# Tuning a minibinder against a class C beta-lactamase family protein

The target was a CubicO group peptidase of the class C beta-lactamase family, from Micromonosporaceae, possibly a single domain of a larger protein. Its site was formed mostly by loops, with a few helix and strand residues, and mixed aromatic side chains with charged ones.

Target sequence: MPEIEGFSGVVTLTRAGRPVTSVTGGGCTPTTPFQIASVSKNFASTLTMMLVEEGLLDLHEPLDHWLPEAPRSWHALSLHHLLSNTSGIGHWTDVPGMDPFVPATRDERLELVLRAPLQSEPGRQFRYSSPAFILVGVVAERATGSPYGKLLAERILQPLGLTRTASGIRPPDAAPGHRAGKPVEPWDVASMIGSGDLCSTAEDLVAYARAVEDGGLVSPASLALMRTRHSTFIEPDRTPDGRLEVTGYGYGHYVGTFDGRPAALHTGDNPGYRSLVGWLPDGVGIVALSNEDSVRWEDVLARVL

Starting binder sequence: MKVKDFTPEEIKEFFEEFEKLDRDFSTMGEFEAKQYFLQKGYTPEEFEEMEELYYEMLELYLEIIDYYEEEKRRRRR

Co-folded model of the target and the binder:
């Protein structure tokens, strides 16, 4: 495992779900908590599929079944569209009145999303949307009668022993976030259930990623559906070395190829934090966390793979 | 160009422009940002140029913050 000069965070490579090496820097260890930002969407998608398997949710039922307050323009929307980033619901800056840097409750954010016009027709194109994943979290709450964080803990975190992973709570020993080497105020992520609400550790994410891959959480059929390209990028996104190509999005997974063979991953980007979880060919996995938001995963991947 | 050579109006305008771009780049990752701006009509080359501009503006933004923090300390001493 090569060293990454100046790196602050943790990179863990796995084979068949077992750690084979870790690179650490900036006083971080595999048990140091970080905000993981949009890697949270992978957890939300997994939880949703678990509820689908239990018969509590249906991917294609109209959203207004769970959200009677939804506007009429959403009549064609379903969980499938939210999970695949094809709903047409805009990202933060596309929602009038929405500012993720200004504290708000989850319900205040939901109200704004419900009033925002769709940016595109449902099902037509990929459009990344954190507000759409807040709705995934809300639908899960309404289907079960349980708060999202409790539901996540009972169905995923506790059974896997992920004791340093939590929704909306920042542990006191969390790595302080940085931008260009300067401390930054972390986002208050409690309002971002489903989309970017989790803190976690490299150790917990390794265990989580293994459980996703080996059938510990969802059936092989559900995992295959989660890794099906339900929406396609306008143009593939490639790392400079050409080894990783991302072509679209499944359910809470970016999908593409690594060295020409199927791969899946998700990244996370909050002020002060960057995260990556990857499922690569030949049973290779990667978990990478940094408390410096200038980190570019394309550079890290080139050095460690 | 030195930070002290900017007028208060120029600094305000720069911060307003930087913050608009920063809200997009700080809330989206590598894959999200590229696809988002391509959907707005940018070419891949235009996105790359804008991304470079964003990081240059971030550097200047941080220099301006450092300048005013240093001025506060200097005036108290």
């Amino acid at each position: 495992m090569p060293e990454i000069e100046g790196f602050s965070g943790v990179v863990t490579l796995t084979r068949a779900g077992r750690p084979v090496t870790s690179v650490t820097g900036g006083g971080c260890t595999p048990t140091t908590p970080f905000q993981i930002a949009s890697v949270s969407k992978n957890f939300a998608s997994t939880l949703t599929m678990m509820l689908v398997e239990e018969g509590l949710l249906d991917l294609h039922e109209p959203l207004d079944h769970w959200l009677p307050e939804a506007p009429r323009s959403w009549h064609a929307l379903s969980l499938h569209h939210l999970l695949s980033n094809t709903s047409g619901i805009g990202h933060w800056t596309d929602v009038p009145g929405m500012d993720p840097f200004v504290p708000a409750t989850r319900d205040e954010r939901l109200e704004l999303v419900l009033r925002a016009p769709l940016q595109s027709e449902p099902g037509r194109q990929f459009r990344y949307s954190s507000p759409a994943f807040i709705l995934v979290g809300v639908v899960a709450e309404r289907a079960t009668g349980s708060p999202y964080g409790k539901l996540l803990a009972e169905r995923i975190l506790q059974p896997l022993g992920l004791t340093r992973t939590a929704s909306g709570i920042r542990p006191p020993d969390a790595a302080p976030g940085h931008r260009a080497g300067k401390p930054v105020e972390p986002w208050d992520v409690a309002s971002m259930i489903g989309s970017g609400d989790l803190c976690s550790t490299a150790e917990d994410l390794v265990a989580y990623a293994r459980a996703v891959e080996d059938g510990g959480l969802v059936s092989p059929a559900s995992l295959a559906l989660m890794r099906t390209r339900h929406s396609t990028f306008i143009e593939p996104d490639r790392t400079p070395d050409g080894r990783l190509e991302v072509t679209g999005y499944g359910y809470g997974h970016y999908v593409g190829t690594f060295d020409g063979r199927p791969a899946a991953l998700h990244t996370g980007d909050n002020p002060g934090y960057r995260s990556l979880v990857g499922w690569l060919p030949d049973g290779v996995g990667i978990v990478a966390l940094s408390n410096e938001d200038s980190v570019r995963w394309e550079d890290v991947l080139a050095r460690v793979l | 160009m030195k930070v002290k050579d900017f007028t208060p109006e120029e600094i305000k305008e720069f911060f307003e422009e930087f913050e608009k771009l920063d809200r997009d780049f700080s809330t989206m990752g590598e894959f999200e940002a590229k696809q988002y701006f391509l959907q707005k009509g940018y070419t891949p080359e235009e996105f790359e140029e804008m991304e470079e501009l964003y990081y240059e503006m971030l550097e200047l933004y941080l220099e301006i913050i450092d300048y005013y923090e240093e001025e506060k300390r200097r005036r108290r001493r």

The binder had 77 residues in three helices, so any higher residue number below belongs to the target. A script made each mutant from the incumbent, the best design at that point. All structures and binding effects here were computed, and would need confirming by experiment.

## 1. Gln35Thr, Leu62Trp, Asp66Asn

Put simply, Gln35Thr, Leu62Trp and Asp66Asn were predicted to make the binder stick less tightly. In helix 2, Gln35 had lain against target Phe126 and Phe233 and hydrogen-bonded to the backbone of Ile234 and Glu235. The shorter threonine kept only Phe126. In helix 3, Asn66 reduced a salt bridge with target Lys182 to a hydrogen bond. Trp62 leaned on Arg179, Ala180 and Lys182 more than leucine had, but apparently could not offset the polar losses.

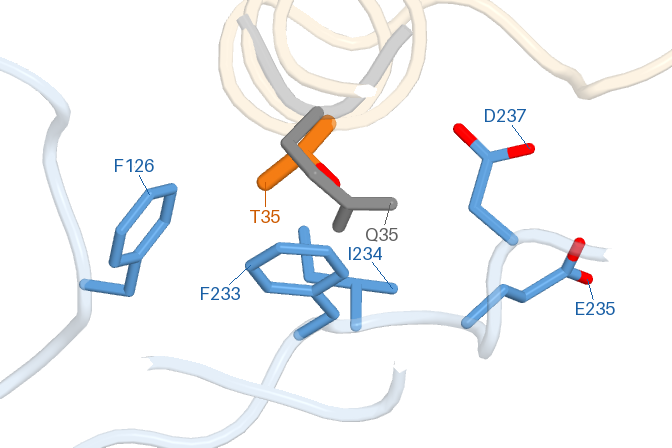
Gln35Thr beside target Phe126, Phe233, Ile234 and Glu235, with the old side chain gray, the new one orange and target residues blue. Here and below, any dashes link polar atoms that lie close in one sampled model; a bond that most other predictions lack is treated as absent in the text.

## 2. Arg23Trp, Phe31Pro, Gln39Phe

Arg23Trp, Phe31Pro and Gln39Phe were together likely to be detrimental to binding. Phe31, in helix 2, had covered a largely hydrophobic patch of target Phe233, Asp237, Val246, Leu265 and Thr267. Proline reached only Phe233, Tyr254 and Thr267, and cannot donate a backbone hydrogen bond. In helix 1, Trp23 packed more broadly but gave up the salt bridge to target Asp99, while Phe39 left the Phe126 backbone and Ile234 for Gln119, Gln125 and Arg127. Any of the three could have contributed.

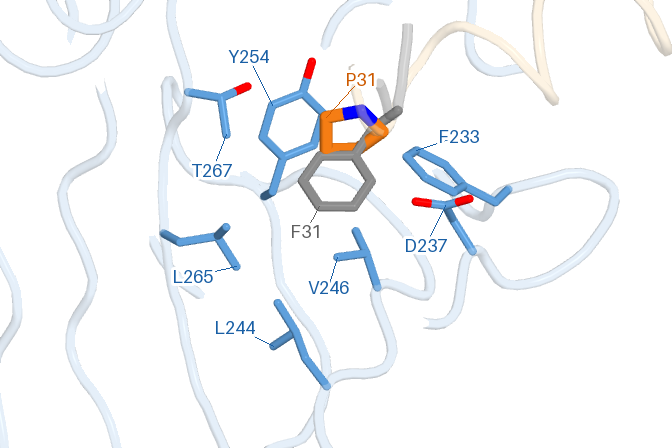
Phe31Pro with target Phe233, Val246, Tyr254, Leu265 and Thr267.

## 3. Gln39Leu

With Gln39Leu, the modelled binder took to the target more readily. Glutamine had hydrogen-bonded to the backbone of target Phe126 and touched Ile234. Leucine lost that bond, kept Ile234 and added Gln125 and Arg127. The nonpolar stems of those polar side chains probably offered more than an exposed hydrogen bond competing with water. This mutant became the incumbent.

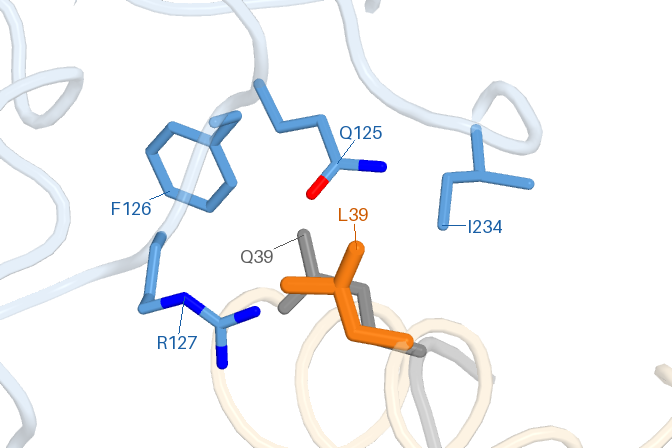
Gln39Leu among target Gln125, Phe126, Arg127 and Ile234.

## 4. Glu30Arg, Met50Leu, Leu58Lys

Glu30Arg, Met50Leu and Leu58Lys left the predicted grip much as before. At the start of helix 2, Arg30 exchanged a salt bridge with target Arg296 for bridges with Asp237 and Glu298. In helix 3, Lys58 still lay against target Arg179 and paired with Asp293, but now put a positive charge beside that arginine. Position 50 had no lasting contact either way. Gains and costs may have cancelled, and the incumbent stayed.

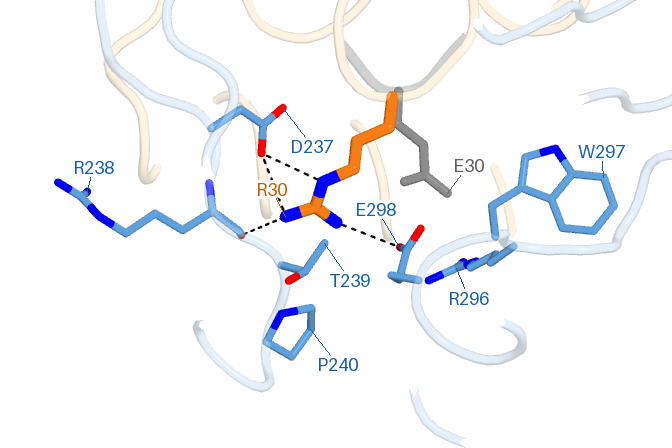
Glu30Arg near target Asp237, Arg238, Arg296 and Glu298.

## 5. Thr27Ile

Relative to the incumbent, Thr27Ile was likely neutral for binding. At the end of helix 1, isoleucine preserved the backbone hydrogen bond to target His91 and the packing on Trp92 and Trp187, and also pressed against His91. Aromatic surroundings should welcome a nonpolar side chain, but binder Asp24, Met28 and Phe31 each lost a contact, perhaps offsetting the gain. The replacement was not retained here.

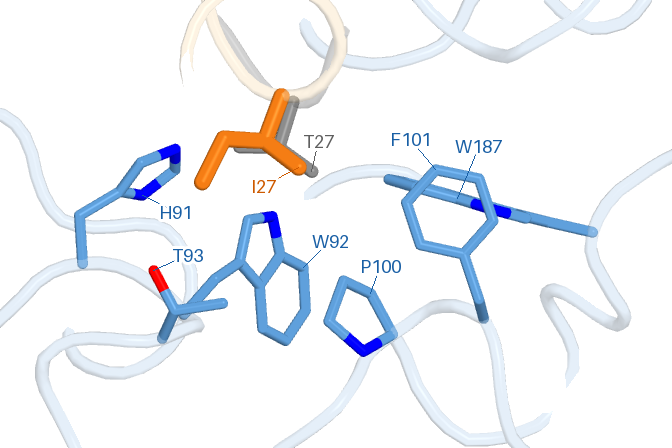
Thr27Ile beside target His91, Trp92, Phe101 and Trp187.

## 6. Phe31Val, Gln35Leu, Glu69Pro

Carrying Phe31Val, Gln35Leu and Glu69Pro, the binder was predicted to bind far less readily. No reliable bound arrangement emerged, so only the old contacts could guide an explanation. Valine is much smaller than the ring that had covered the target's Phe233 patch, and leucine cannot make Gln35's hydrogen bonds. Pro69 removed the acid that had paired with target Lys182 and may have distorted helix 3.

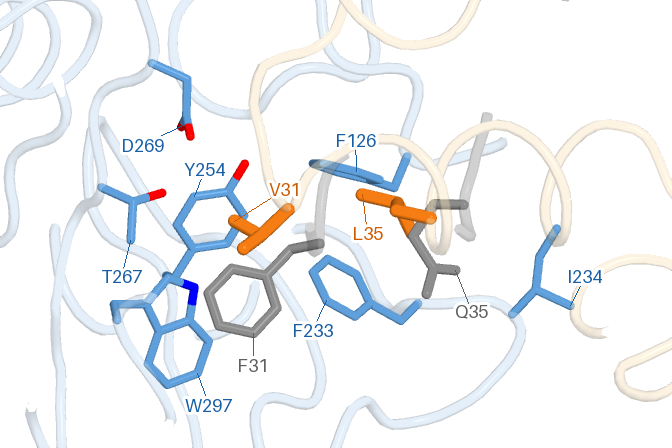
Phe31Val and Gln35Leu laid onto the incumbent's pose, with target Phe126, Phe233, Ile234, Tyr254 and Thr267.

## 7. Tyr36Phe

In short, Tyr36Phe was expected to stick just as before. Removing the hydroxyl from this helix 2 residue cost a hydrogen bond to target Asp94, but the ring still rested there, and the backbone of binder Gly29 picked up a bond to Asp269. The hydroxyl seemed dispensable, though the incumbent kept it.

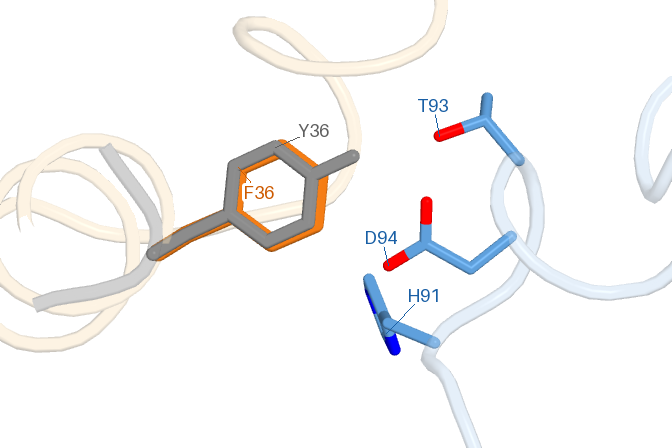
Tyr36Phe next to target His91, Thr93 and Asp94.

## 8. Tyr55Phe

Tyr55Phe was probably of no consequence for predicted binding. Neither ring at this helix 3 position stayed in touch with the target, so the hydroxyl had no interaction there to lose. The incumbent was unchanged.

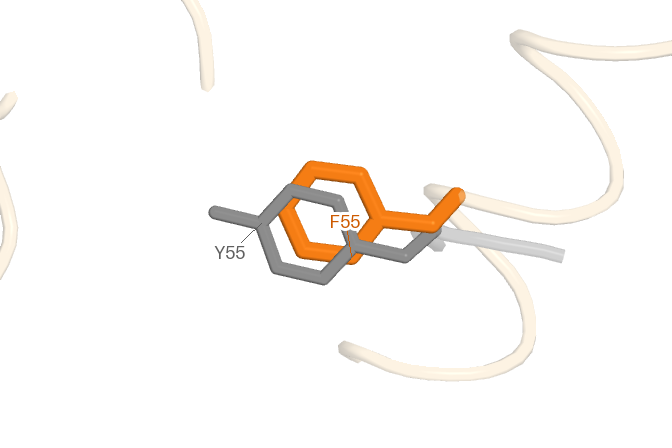
Tyr55Phe, with no target residue close enough to draw.

## 9. Ser26Asp, Lys40Ile, Tyr54Leu

Given Ser26Asp, Lys40Ile and Tyr54Leu, the binder was computed to engage the target far less readily. Ser26, in helix 1, had only grazed target Phe101, Arg179 and Asp269. Aspartate paired with Arg179 but also came near the like charge of Asp293. Ile40 and Leu54 lost faint contacts with Asp94 and Arg179, respectively, and binder Asp24, Met28 and Leu58 lost contacts too. A charge at position 26 may have unsettled the fit, but these changes hardly explained so large a drop.

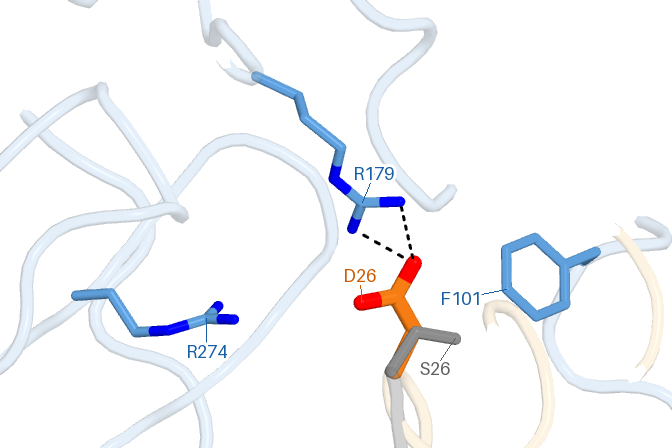
Ser26Asp with target Phe101, Arg179 and Arg274.

## 10. Phe31Tyr, Tyr36Leu, Leu38Val

Phe31Tyr, Tyr36Leu and Leu38Val, all in helix 2, were predicted to loosen the binder's hold. Tyr31 kept phenylalanine's neighbours but brought a hydroxyl to a mostly nonpolar patch. Leu36 merely brushed target Asp94 and Arg127, while Val38 kept Ile234 and added Glu235. Since Phe36 had been tolerated, losing the ring at 36 seemed a likelier cost than losing its hydrogen bond, although Tyr31 could equally have been responsible.

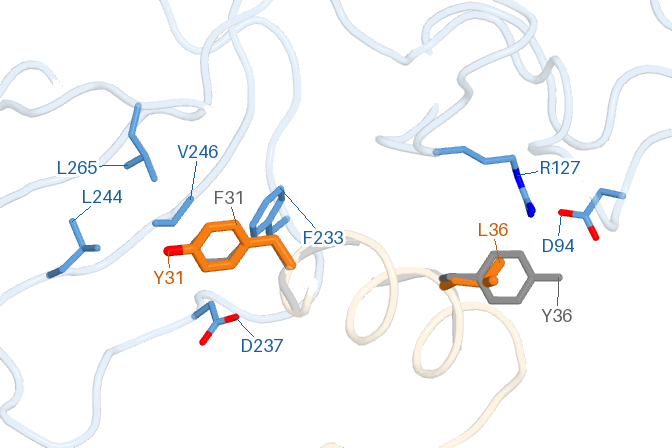
Phe31Tyr and Tyr36Leu with target Asp94, Arg127, Phe233, Val246 and Leu265.

## 11. Gln35Glu

Gln35Glu was likely to be neutral for binding. Glutamate has glutamine's reach, and it kept both the packing on target Phe126 and Phe233 and the hydrogen bonds to the backbone of Ile234 and Glu235. Set beside the threonine and leucine mutants, this suggested that length and a hydrogen-bond acceptor mattered more than charge. The incumbent kept glutamine.

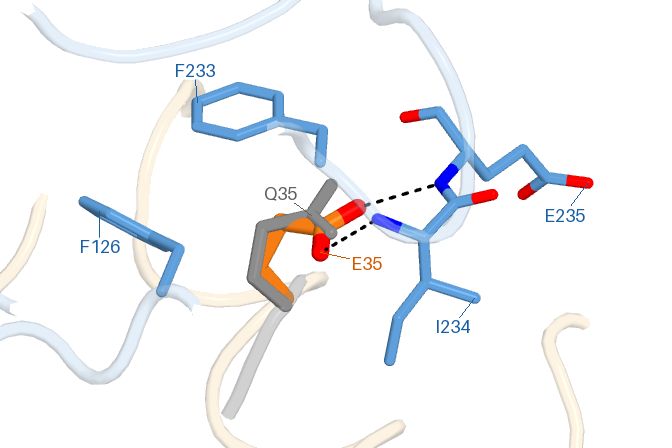
Gln35Glu against target Phe126, Phe233, Ile234 and Glu235.

## 12. Ile11Val

With Ile11Val, the modelled binder bound as before. This helix 1 position made no persistent target contact with either side chain, and trimming one carbon evidently mattered little. The incumbent stood.

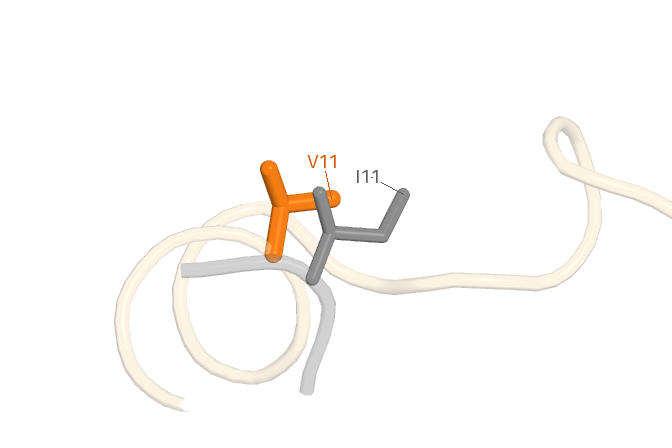
Ile11Val, with no target residue within drawing range.

## 13. Glu51Tyr, Tyr55Phe, Leu58Lys

Put simply, Glu51Tyr, Tyr55Phe and Leu58Lys were predicted to make the binder stick more tightly. Positions 51 and 55 of helix 3 had been out of steady contact, but now both rings met target Arg296, and Phe55 also touched Ser294. Lys58, where leucine had rested on Arg179, formed a salt bridge with Asp293 and hydrogen bonds to its backbone and to Ser294, despite nearby Arg179 and Arg274.

Aromatic rings pair well with arginine, and these may have helped seat the helix. Phe55 alone and Lys58 in different company had brought no gain, so the benefit could have come from Tyr51 or from the combination. All three entered the incumbent.

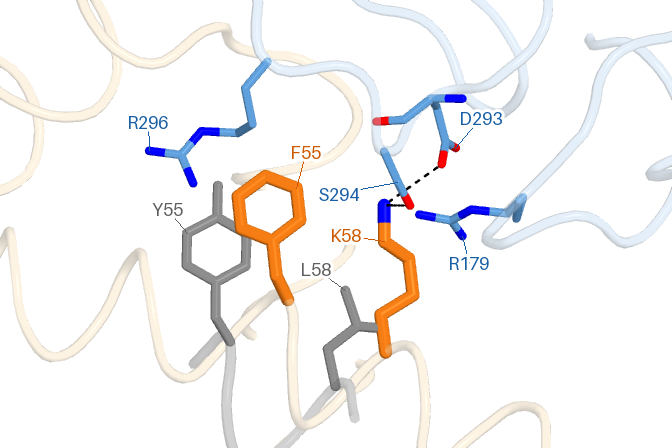
Leu58Lys and Tyr55Phe with target Arg179, Asp293, Ser294 and Arg296.

## 14. Lys34Asn, Leu39Asp, Glu52Gln

Lys34Asn, Leu39Asp and Glu52Gln were likely to harm binding relative to the new incumbent. In helix 2, Asn34 gave up a salt bridge with target Asp237 for simple packing, and in helix 3, Gln52 reduced the bridge with Arg296 to a hydrogen bond. Asp39 kept Ile234, hydrogen-bonded to Gln125 and paired with Arg127. That did not rescue the mutant, consistent with a preference for leucine there, though the lost bridges could also account for the result.

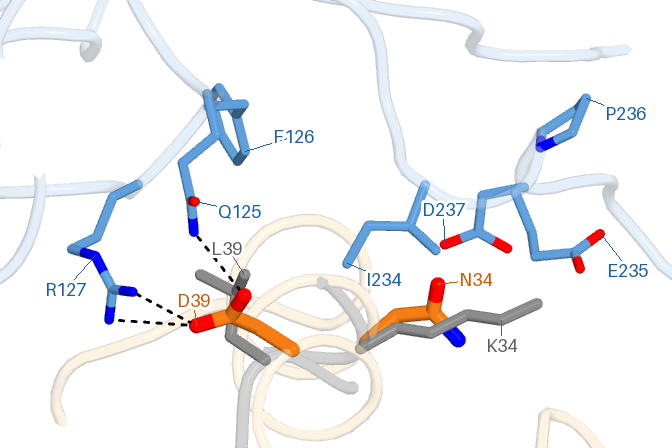
Leu39Asp and Lys34Asn with target Gln125, Arg127, Ile234 and Asp237.

## 15. Thr27Ile, Tyr61Trp, Leu62Gly

Bearing Thr27Ile, Tyr61Trp and Leu62Gly, the binder was predicted to bind more readily. Ile27 gave up a hydrogen bond to target His91 but added Phe101 and Pro271 to its packing on Trp92 and Trp187. The backbones of binder Phe25 and Ser26 gained hydrogen bonds to Arg274 and Asn270, respectively. In helix 3, Trp61 went where tyrosine had not, taking over the Arg179, Ala180 and Lys182 surface that Leu62 had covered.

Glycine may have made room for the large ring. Because Ile27 had been neutral alone, the gain probably needed the helix 3 changes or this new background. All three were carried forward.

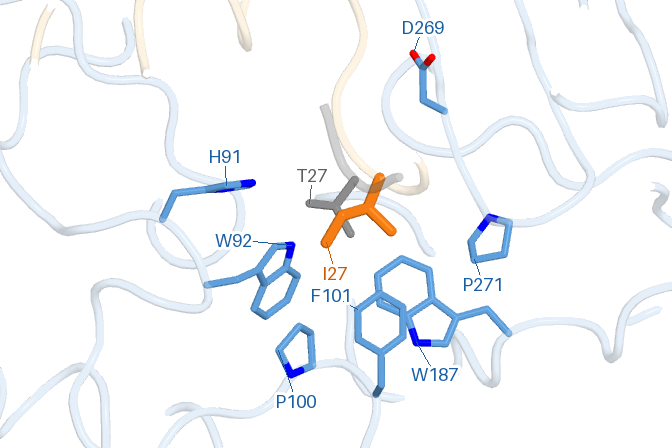
Thr27Ile among target Trp92, Phe101, Trp187 and Pro271.

## 16. Glu32Tyr, Glu52Lys, Ile65Phe

Glu32Tyr, Glu52Lys and Ile65Phe were predicted to make the binder stick far less tightly. In helix 2, Tyr32 removed a like-charge approach to target Asp269 and packed on His91 and Tyr128, but lost the hydrogen bond to Tyr254. Lys52 forfeited the salt bridge with Arg296, and Phe65 lost isoleucine's contact with Lys182. The backbone bonds from binder Phe25 and Ser26 also vanished, suggesting that the fit had been disturbed beyond the replaced positions.

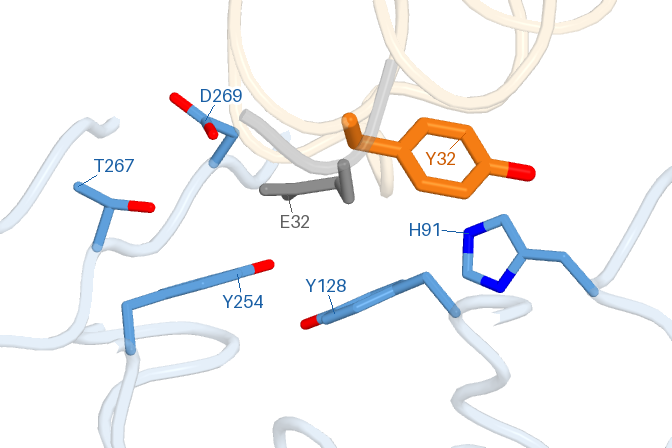
Glu32Tyr with target His91, Tyr128, Tyr254 and Asp269.

## What the target wants from a binder

The best design was mutant 15, which carried Thr27Ile, Gln39Leu, Glu51Tyr, Tyr55Phe, Leu58Lys, Tyr61Trp and Leu62Gly. Its predicted binding was far better than the starting design's, with a confidently modelled interface.

Final binder sequence: MKVKDFTPEEIKEFFEEFEKLDRDFSIMGEFEAKQYFLLKGYTPEEFEEMYELYFEMKELWGEIIDYYEEEKRRRRR

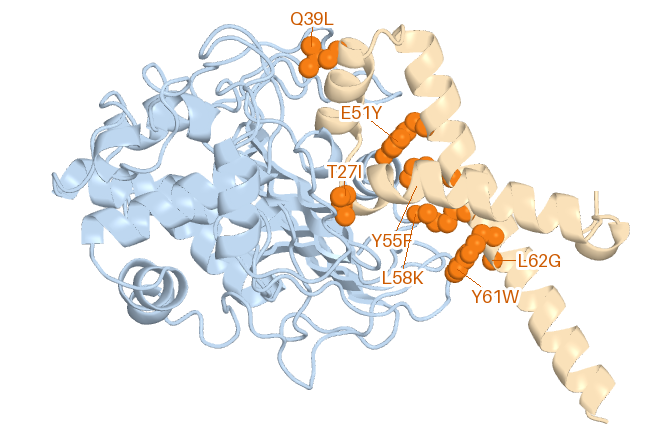
The final complex, with the target pale blue, the binder pale orange and side chains that differ from the start as orange spheres.

Along binder helix 2, the predictions favored phenylalanine at 31 on the target's Phe233, Val246 and Leu265 patch, and glutamine or glutamate at 35 to reach the backbone of Ile234 and Glu235. They also favored an aromatic ring at 36 against Asp94 and leucine at 39, the only replacement to help on its own. In helix 1, either threonine or isoleucine suited the aromatic surroundings of position 27.

On helix 3, they favored rings at 51 and 55 with a lysine at 58 facing target Asp293, although Tyr51 had no steady contact in the final model. Tryptophan at 61 beside glycine at 62 covered the stretch from Arg179 to Lys182. The best design also kept Glu32's hydrogen bond to Tyr254 and salt bridges from binder Asp22, Arg23, Glu52 and Asp66 to target Arg179, Asp99, Arg296 and Lys182, respectively.

The predictions argued against shrinking Phe31, shortening Gln35 or making it nonpolar, putting aspartate at 26 or 39, and giving up the acids at 32, 52 and 66. Each of those warnings came from a mutant with several replacements, so the individual costs remained inferences.